Our starting design is a 94-residue helical minibinder, which sits with its first and fourth helices against its target, an ABM domain-containing protein.

The starting design: DEQYEEIFGLILDFLVAFYKAVKKGKSLEDLQKLYKEALKEMEEEVKKNPESEESKKLVEEFKKKGEELLKSMKENGKLDMELWKKFFNFLADQ

The target: MYLVVFRNRKRADIDSAAYAADADRMDELARAQPGFLSFKSYVADDGEVIALSEWADEAAALAWRRVAEHAEVQAKGRRDYYESYTLFAGTPGRVHRFPSEPTDGAEPADRAEPC

The two are predicted to dock like this:
Amino acid sequence: MYLVVFRNRKRADIDSAAYAADADRMDELARAQPGFLSFKSYVADDGEVIALSEWADEAAALAWRRVAEHAEVQAKGRRDYYESYTLFAGTPGRVHRFPSEPTDGAEPADRAEPC
Amino acid sequence: DEQYEEIFGLILDFLVAFYKAVKKGKSLEDLQKLYKEALKEMEEEVKKNPESEESKKLVEEFKKKGEELLKSMKENGKLDMELWKKFFNFLADQ
Repeated sequence: MYLVVFRNRKRADIDSAAYAADADRMDELARAQPGFLSFKSYVADDGEVIALSEWADEAAALAWRRVAEHAEVQAKGRRDYYESYTLFAGTPGRVHRFPSEPTDGAEPADRAEPC
Repeated sequence: DEQYEEIFGLILDFLVAFYKAVKKGKSLEDLQKLYKEALKEMEEEVKKNPESEESKKLVEEFKKKGEELLKSMKENGKLDMELWKKFFNFLADQ
């Protein structure tokens, strides 16, 4: 599993309908990528967004990033949506899920519990 | 190069539309139409600056991979995920 987190703030004066259409295109493209597992975005009370994606491996996430960079260059001449952003990407050192899988999946060991 | 990036964008638009059409169960005829329309648009874009060899190569690779996908769809009745993966990996390497 390879995790990508896109933390961003949008400019105040963007075309919201154009942004929504471009975001839908990117979402559809990501879901079509081999190795895509999941995507969800979260909006904080102050308007900051975290977009979280999960990929089968680093190769899949890197392939997606390279494709996404081209899509962003194509849109750049018409729109600039972000005031700021930070991209975090990596393999999680630890993953714990609750509830566990419905098959006799082993519960994480006690020392695997989050602090 | 603006023309190269425009053609790259047209390929991405095709991949999205094609994947959606496959998921919706569209006919092979509909999928072939999507491919032909995308290719025509790319060829018209190349004509705007016919000096770009890299743009021509990008369109030729699109043709090769698109025809492989359609041939496999015709023979197997479903999207060949290995060909689909190769298509995306080709784009990622650009």

Along binder helix 1, L12 and V16 meet target L29, while D13 and K20 form salt bridges with target R25 and E28, and E5 and F8 lie against target H70. Helix 4 brings W84, K85 and F88 to the target's A32, Q33 and P34, where a helix gives way to a loop. All the structures here are computed, so every effect on binding is a prediction rather than a measurement. Each step mutates the best design so far, which we call the reference.

What does N89D do, given that binder N89 on helix 4 has no lasting contact with the target? The design ranks better and becomes the reference. D89 finds no steady partner either, though binder A92 gains contact with target R66 and binder F88 loses target L29. The negative charge may suit the neighborhood of R66, but no direct contact explains the gain.

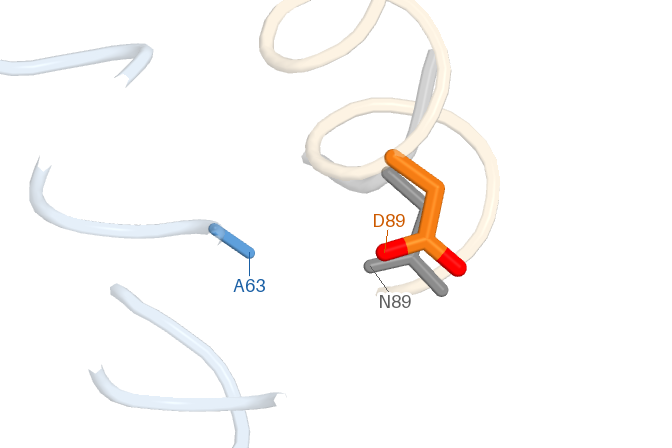
N89D near target A63, with the old side chain in gray, the new one in orange and target residues in blue. Here and below, any dashes link polar atoms that lie close in one sampled model; the description keeps to bonds found in a majority of the models.

Binder V16 rests against target E28 and L29, so what happens when V16I adds a carbon? The modelled interface improves, and we keep the mutation. I16 touches the same two residues, and binder F88 regains L29. The slightly larger side chain probably fills this hydrophobic patch more completely.

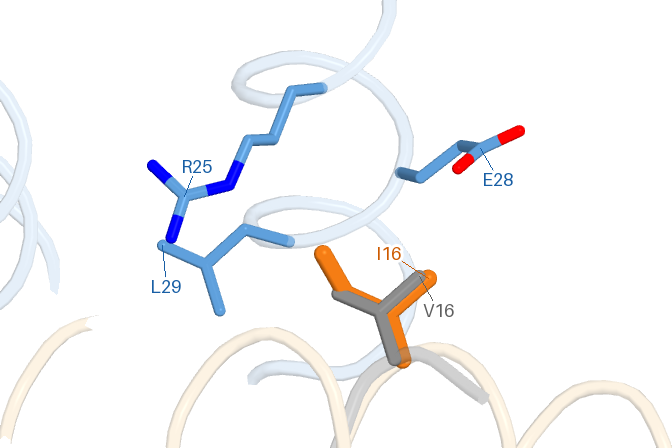
V16I beside target R25, E28 and L29.

How about K85P and A92S together, where binder K85 touches target P34 and binder A92 touches target A63 and R66? The pair ranks far worse and is dropped. P85 still meets P34, but S92 keeps only R66, and binder F88 loses target L29. Proline may distort helix 4, and serine may be too polar beside A63; this step cannot separate the two.

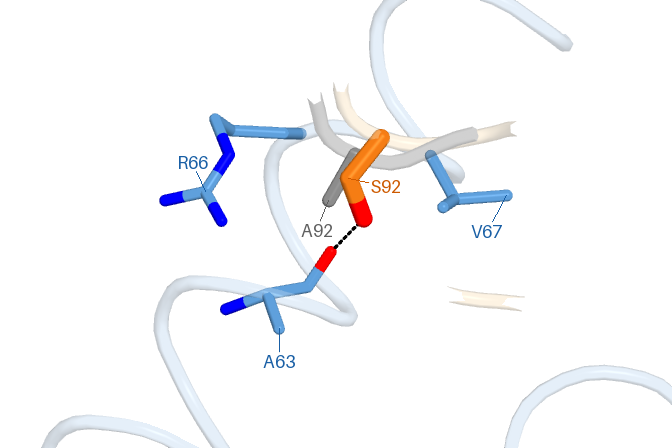
A92S with target A63, R66 and V67.

What if I16F puts a ring where the binder's isoleucine meets target E28 and L29? The design is predicted to bind far worse. It cannot be placed on the target with confidence, so we have no new contacts to interpret. Plausibly the ring is too large for the space.

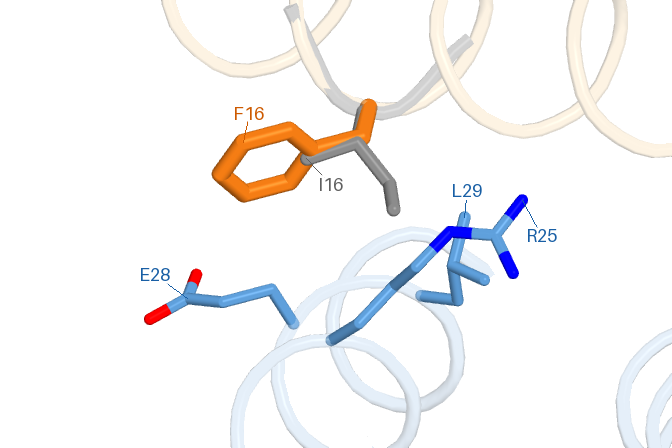
I16F with target R25, E28 and L29.

Binder D89 only grazes target A63, so does lengthening it with D89E matter? It ranks worse than the reference. E89 makes no steady contact, which leaves the cause unclear, but negative charge alone seems insufficient to explain the preference for aspartate.

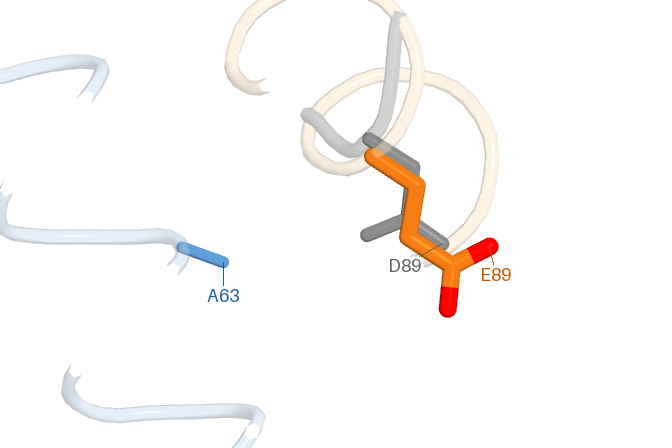
D89E near target A63.

And I16L, which keeps the size of the binder side chain against target E28 and L29 but moves its branch? Binding is predicted to be weaker. L16 holds on to E28, but both it and binder F88 lose L29. Branching close to the backbone, as in valine and isoleucine, appears to give the shape that meets L29.

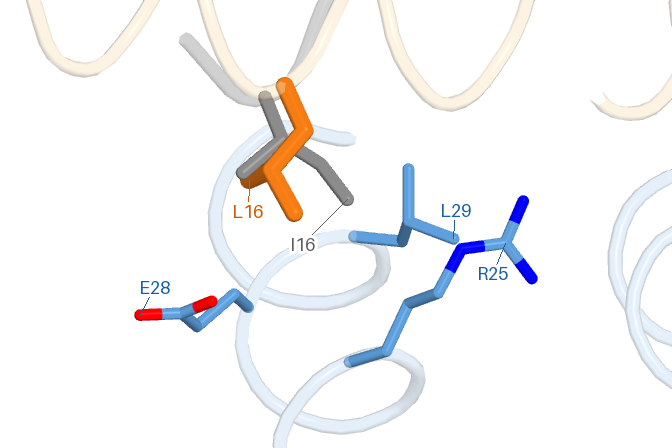
I16L beside target R25, E28 and L29.

Binder A92 lies against target A63 and R66; what comes of enlarging it with A92V? The modelled interface deteriorates. V92 keeps both partners and even adds a backbone hydrogen bond with R66, so the contacts do not explain the result. Valine may crowd the site, and it generally favors a helix less than alanine does.

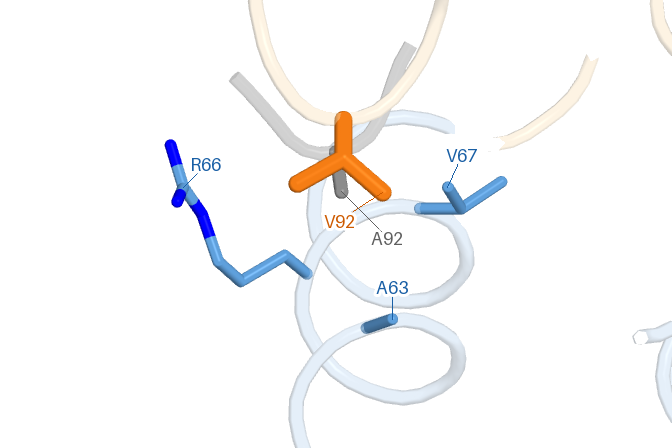
A92V with target A63, R66 and V67.

Does A92Y, with an aromatic ring in place of that same methyl against target A63 and R66, behave differently? It ranks far worse than the reference. Y92 touches only the partners alanine already has, which suggests that the extra bulk is hard to accommodate and buys nothing.

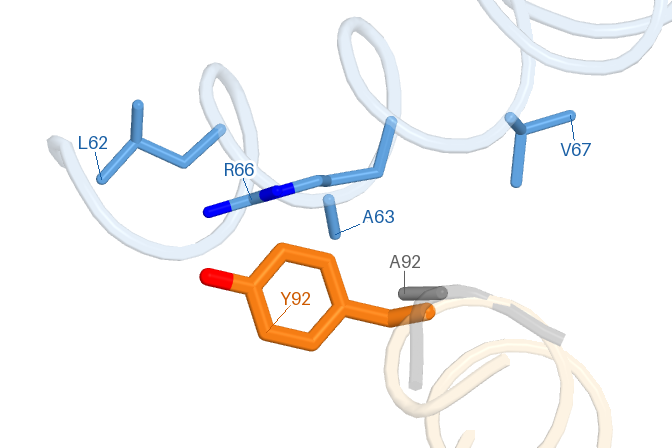
A92Y among target L62, A63, R66 and V67.

What should we expect from D13E, when binder D13 forms a salt bridge with target R25? The mutation is predicted to destabilize the complex greatly. E13 still makes the bridge, but binder G9 loses its backbone hydrogen bond to R25, and binder A92 loses target R66. The longer acid may hold the arginine where it can no longer serve both partners.

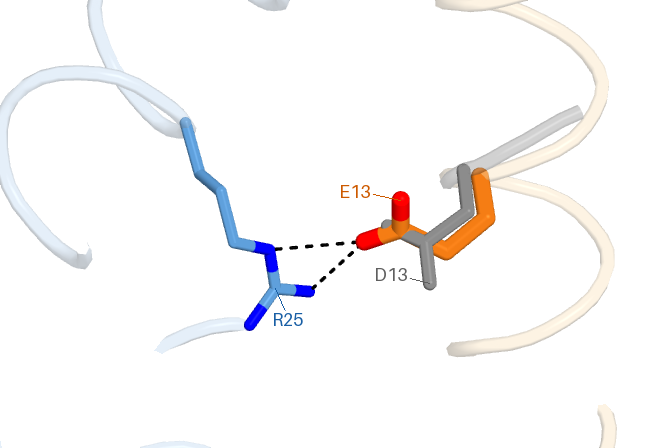
D13E facing target R25.

Binder L91 just brushes target V67 and H70, so how does a charge fare there, in L91D? This design is predicted to bind far more weakly. D91 forms a salt bridge with target R66, and binder F90 meets V67, but binder E5 loses its hydrogen bond to H70 and binder F88 loses target L29. The binder seems to shift at the expense of existing contacts, and the leucine may also support its fold.

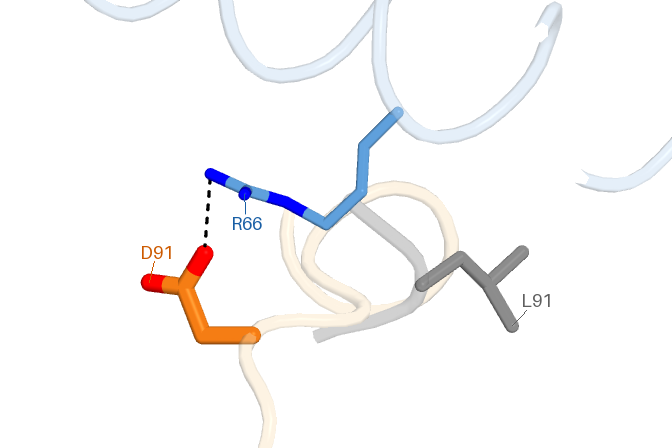
L91D near target R66, with the old binder laid onto the new pose.

What happens if Y4F and F8Y move a hydroxyl along helix 1, from binder Y4, which has no steady partner, to binder F8, which lies on target H70? The pair is predicted to bind better, and both mutations join the reference. F4 still has no steady partner, Y8 stays on H70, and binder E5 gains a backbone hydrogen bond with target Q74. This end of the helix may settle more favorably, though we cannot credit either mutation alone.

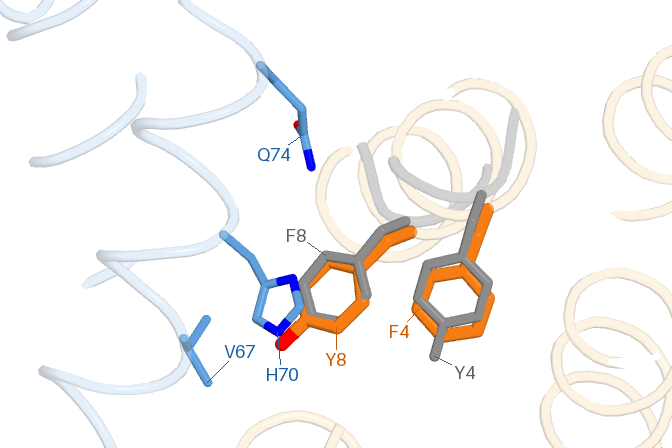
F8Y and Y4F with target V67, H70 and Q74.

Binder K85 leans on target P34; what does trimming it with K85A do? The design ranks worse. A85 still touches P34, so no lost partner accounts for this. Lysine's long chain may cover the proline more fully, or its charge may help.

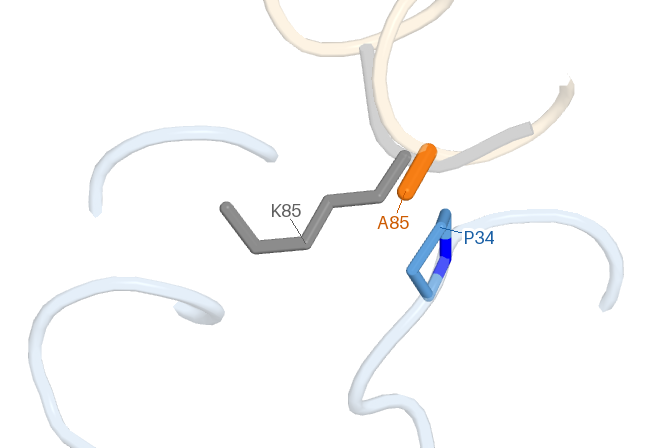
K85A beside target P34.

What about reversing a charge with K24E, at a helix 1 position that makes no regular contact with the target? The ranking is essentially unchanged, and the reference keeps K24. E24 finds no partner either, so the position probably lies too far from the target for its charge to count.

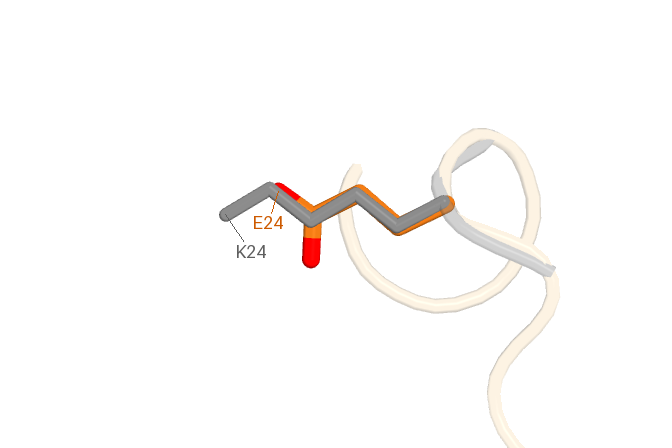
K24E, with no target residue close enough to be drawn.

Binder L12 nestles among target L29, V67 and A71, so what follows from the larger hydrophobic side chain of L12F? The modelled interface deteriorates sharply. F12 keeps those partners and also reaches target R25, H70 and Q74. Touching more residues need not mean fitting better: the ring probably crowds a pocket that leucine already fills.

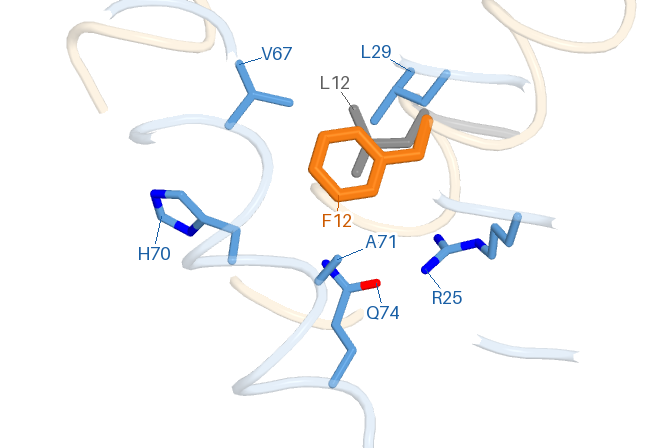
L12F among target R25, L29, V67, H70, A71 and Q74.

How does Y19R fare, replacing the binder ring that rests on target A32 with a long, charged chain? Predicted binding stays about the same, and Y19 remains. R19 touches A32 and also target R31. Its hydrocarbon stem may stand in for the ring at a fairly tolerant position.

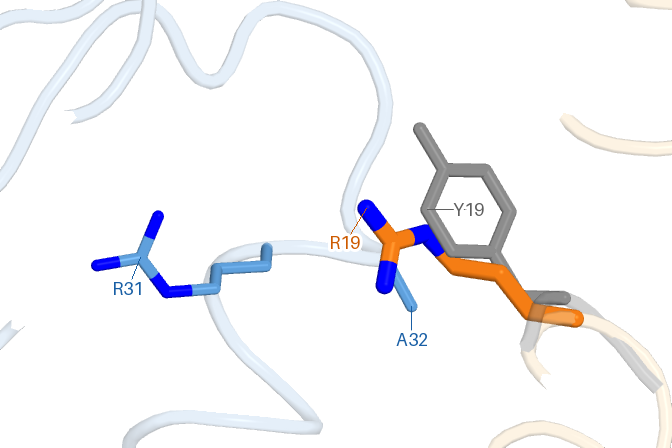
Y19R with target R31 and A32.

Binder W84 hydrogen-bonds to the backbone of target A32 and lies against target P34; what does W84L make of that site? It is predicted to bind more weakly. L84 keeps P34, but its side chain has no counterpart to the indole NH, and the missing hydrogen bond is a likely cost.

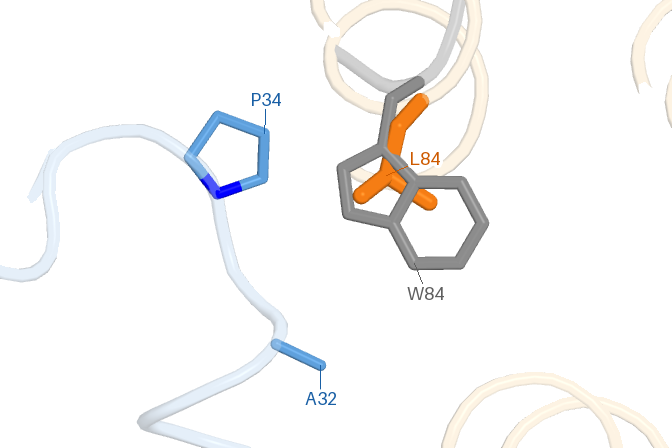
W84L beside target A32 and P34.

Would isoleucine, in W84I, do differently in place of the tryptophan on target A32 and P34? It ranks far worse than the reference. I84 likewise retains P34 and loses the hydrogen bond. The contacts do not explain why the penalty exceeds leucine's, though branching near the backbone may sit poorly in this part of helix 4.

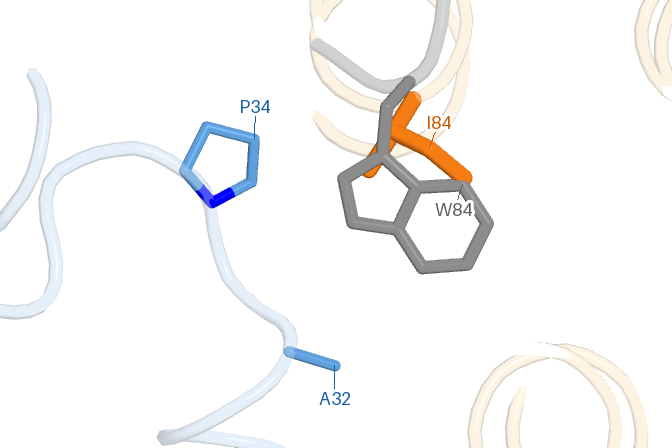
W84I beside target A32 and P34.

Binder G9 makes a backbone hydrogen bond to target R25, so what happens when G9Y gives it a side chain? The complex is predicted to be strongly destabilized. Y9 keeps the bond and adds packing against R25 and target Q74. Glycine probably permits a close approach of helix 1 that a bulky ring disturbs.

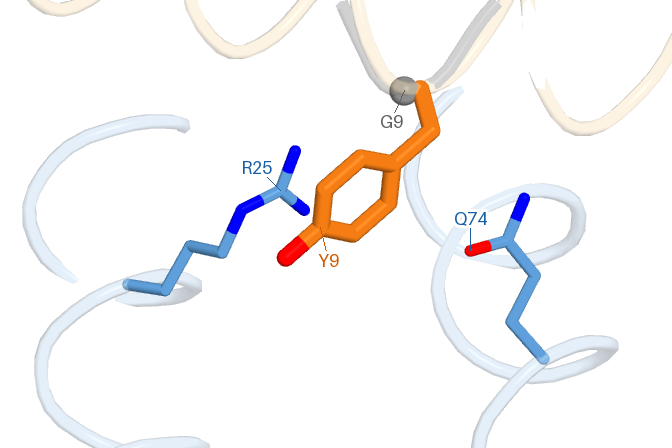
G9Y with target R25 and Q74.

What if D13S puts a small, neutral side chain where the binder's aspartate pairs with target R25? The design is predicted to bind worse. S13 makes a hydrogen bond to R25 in place of the salt bridge. Taken with D13E, this suggests that both the charge and the length of aspartate matter.

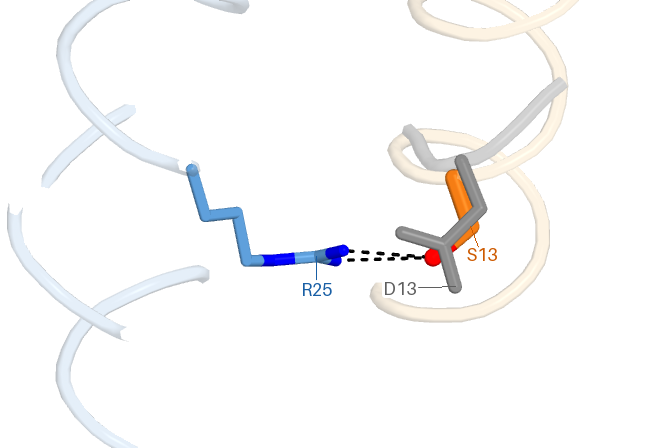
D13S facing target R25.

The best design overall carries Y4F, F8Y, V16I and N89D. It ranks far better than the starting design, and its interface is predicted with confidence.

Its sequence: DEQFEEIYGLILDFLIAFYKAVKKGKSLEDLQKLYKEALKEMEEEVKKNPESEESKKLVEEFKKKGEELLKSMKENGKLDMELWKKFFDFLADQ

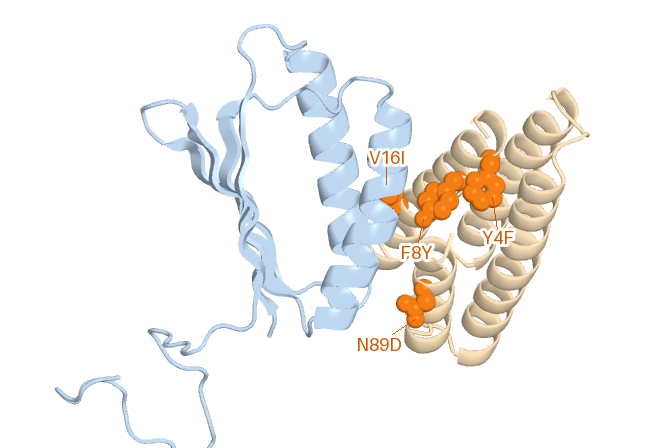
The final complex, with the target in pale blue, the binder in pale orange and the side chains that differ from the start as orange spheres.

So what does this target want from a binder? The predictions favor a closely fitted hydrophobic center around target L29, made by binder L12, I16 and F88, with isoleucine the best of the residues tried at 16. Beside it, they favor glycine at binder position 9 and aspartate at 13, which together hold target R25. Binder E5 and Y8 meet target H70, with Y8 supported only in combination with F4, and binder K20 pairs with target E28, although no step tests that bridge.

On binder helix 4, the predictions favor tryptophan at 84 for its hydrogen bond to target A32, lysine at 85 against target P34, and a small alanine at 92 against target A63 and R66. They also prefer binder D89 and L91, despite how little these touch the target, while positions 19 and 24 tolerate the changes tried. They argue against aromatic bulk at 9, 12, 16 or 92, a longer acid at 13 or 89, and an acid at 91, even where such a mutation adds a contact.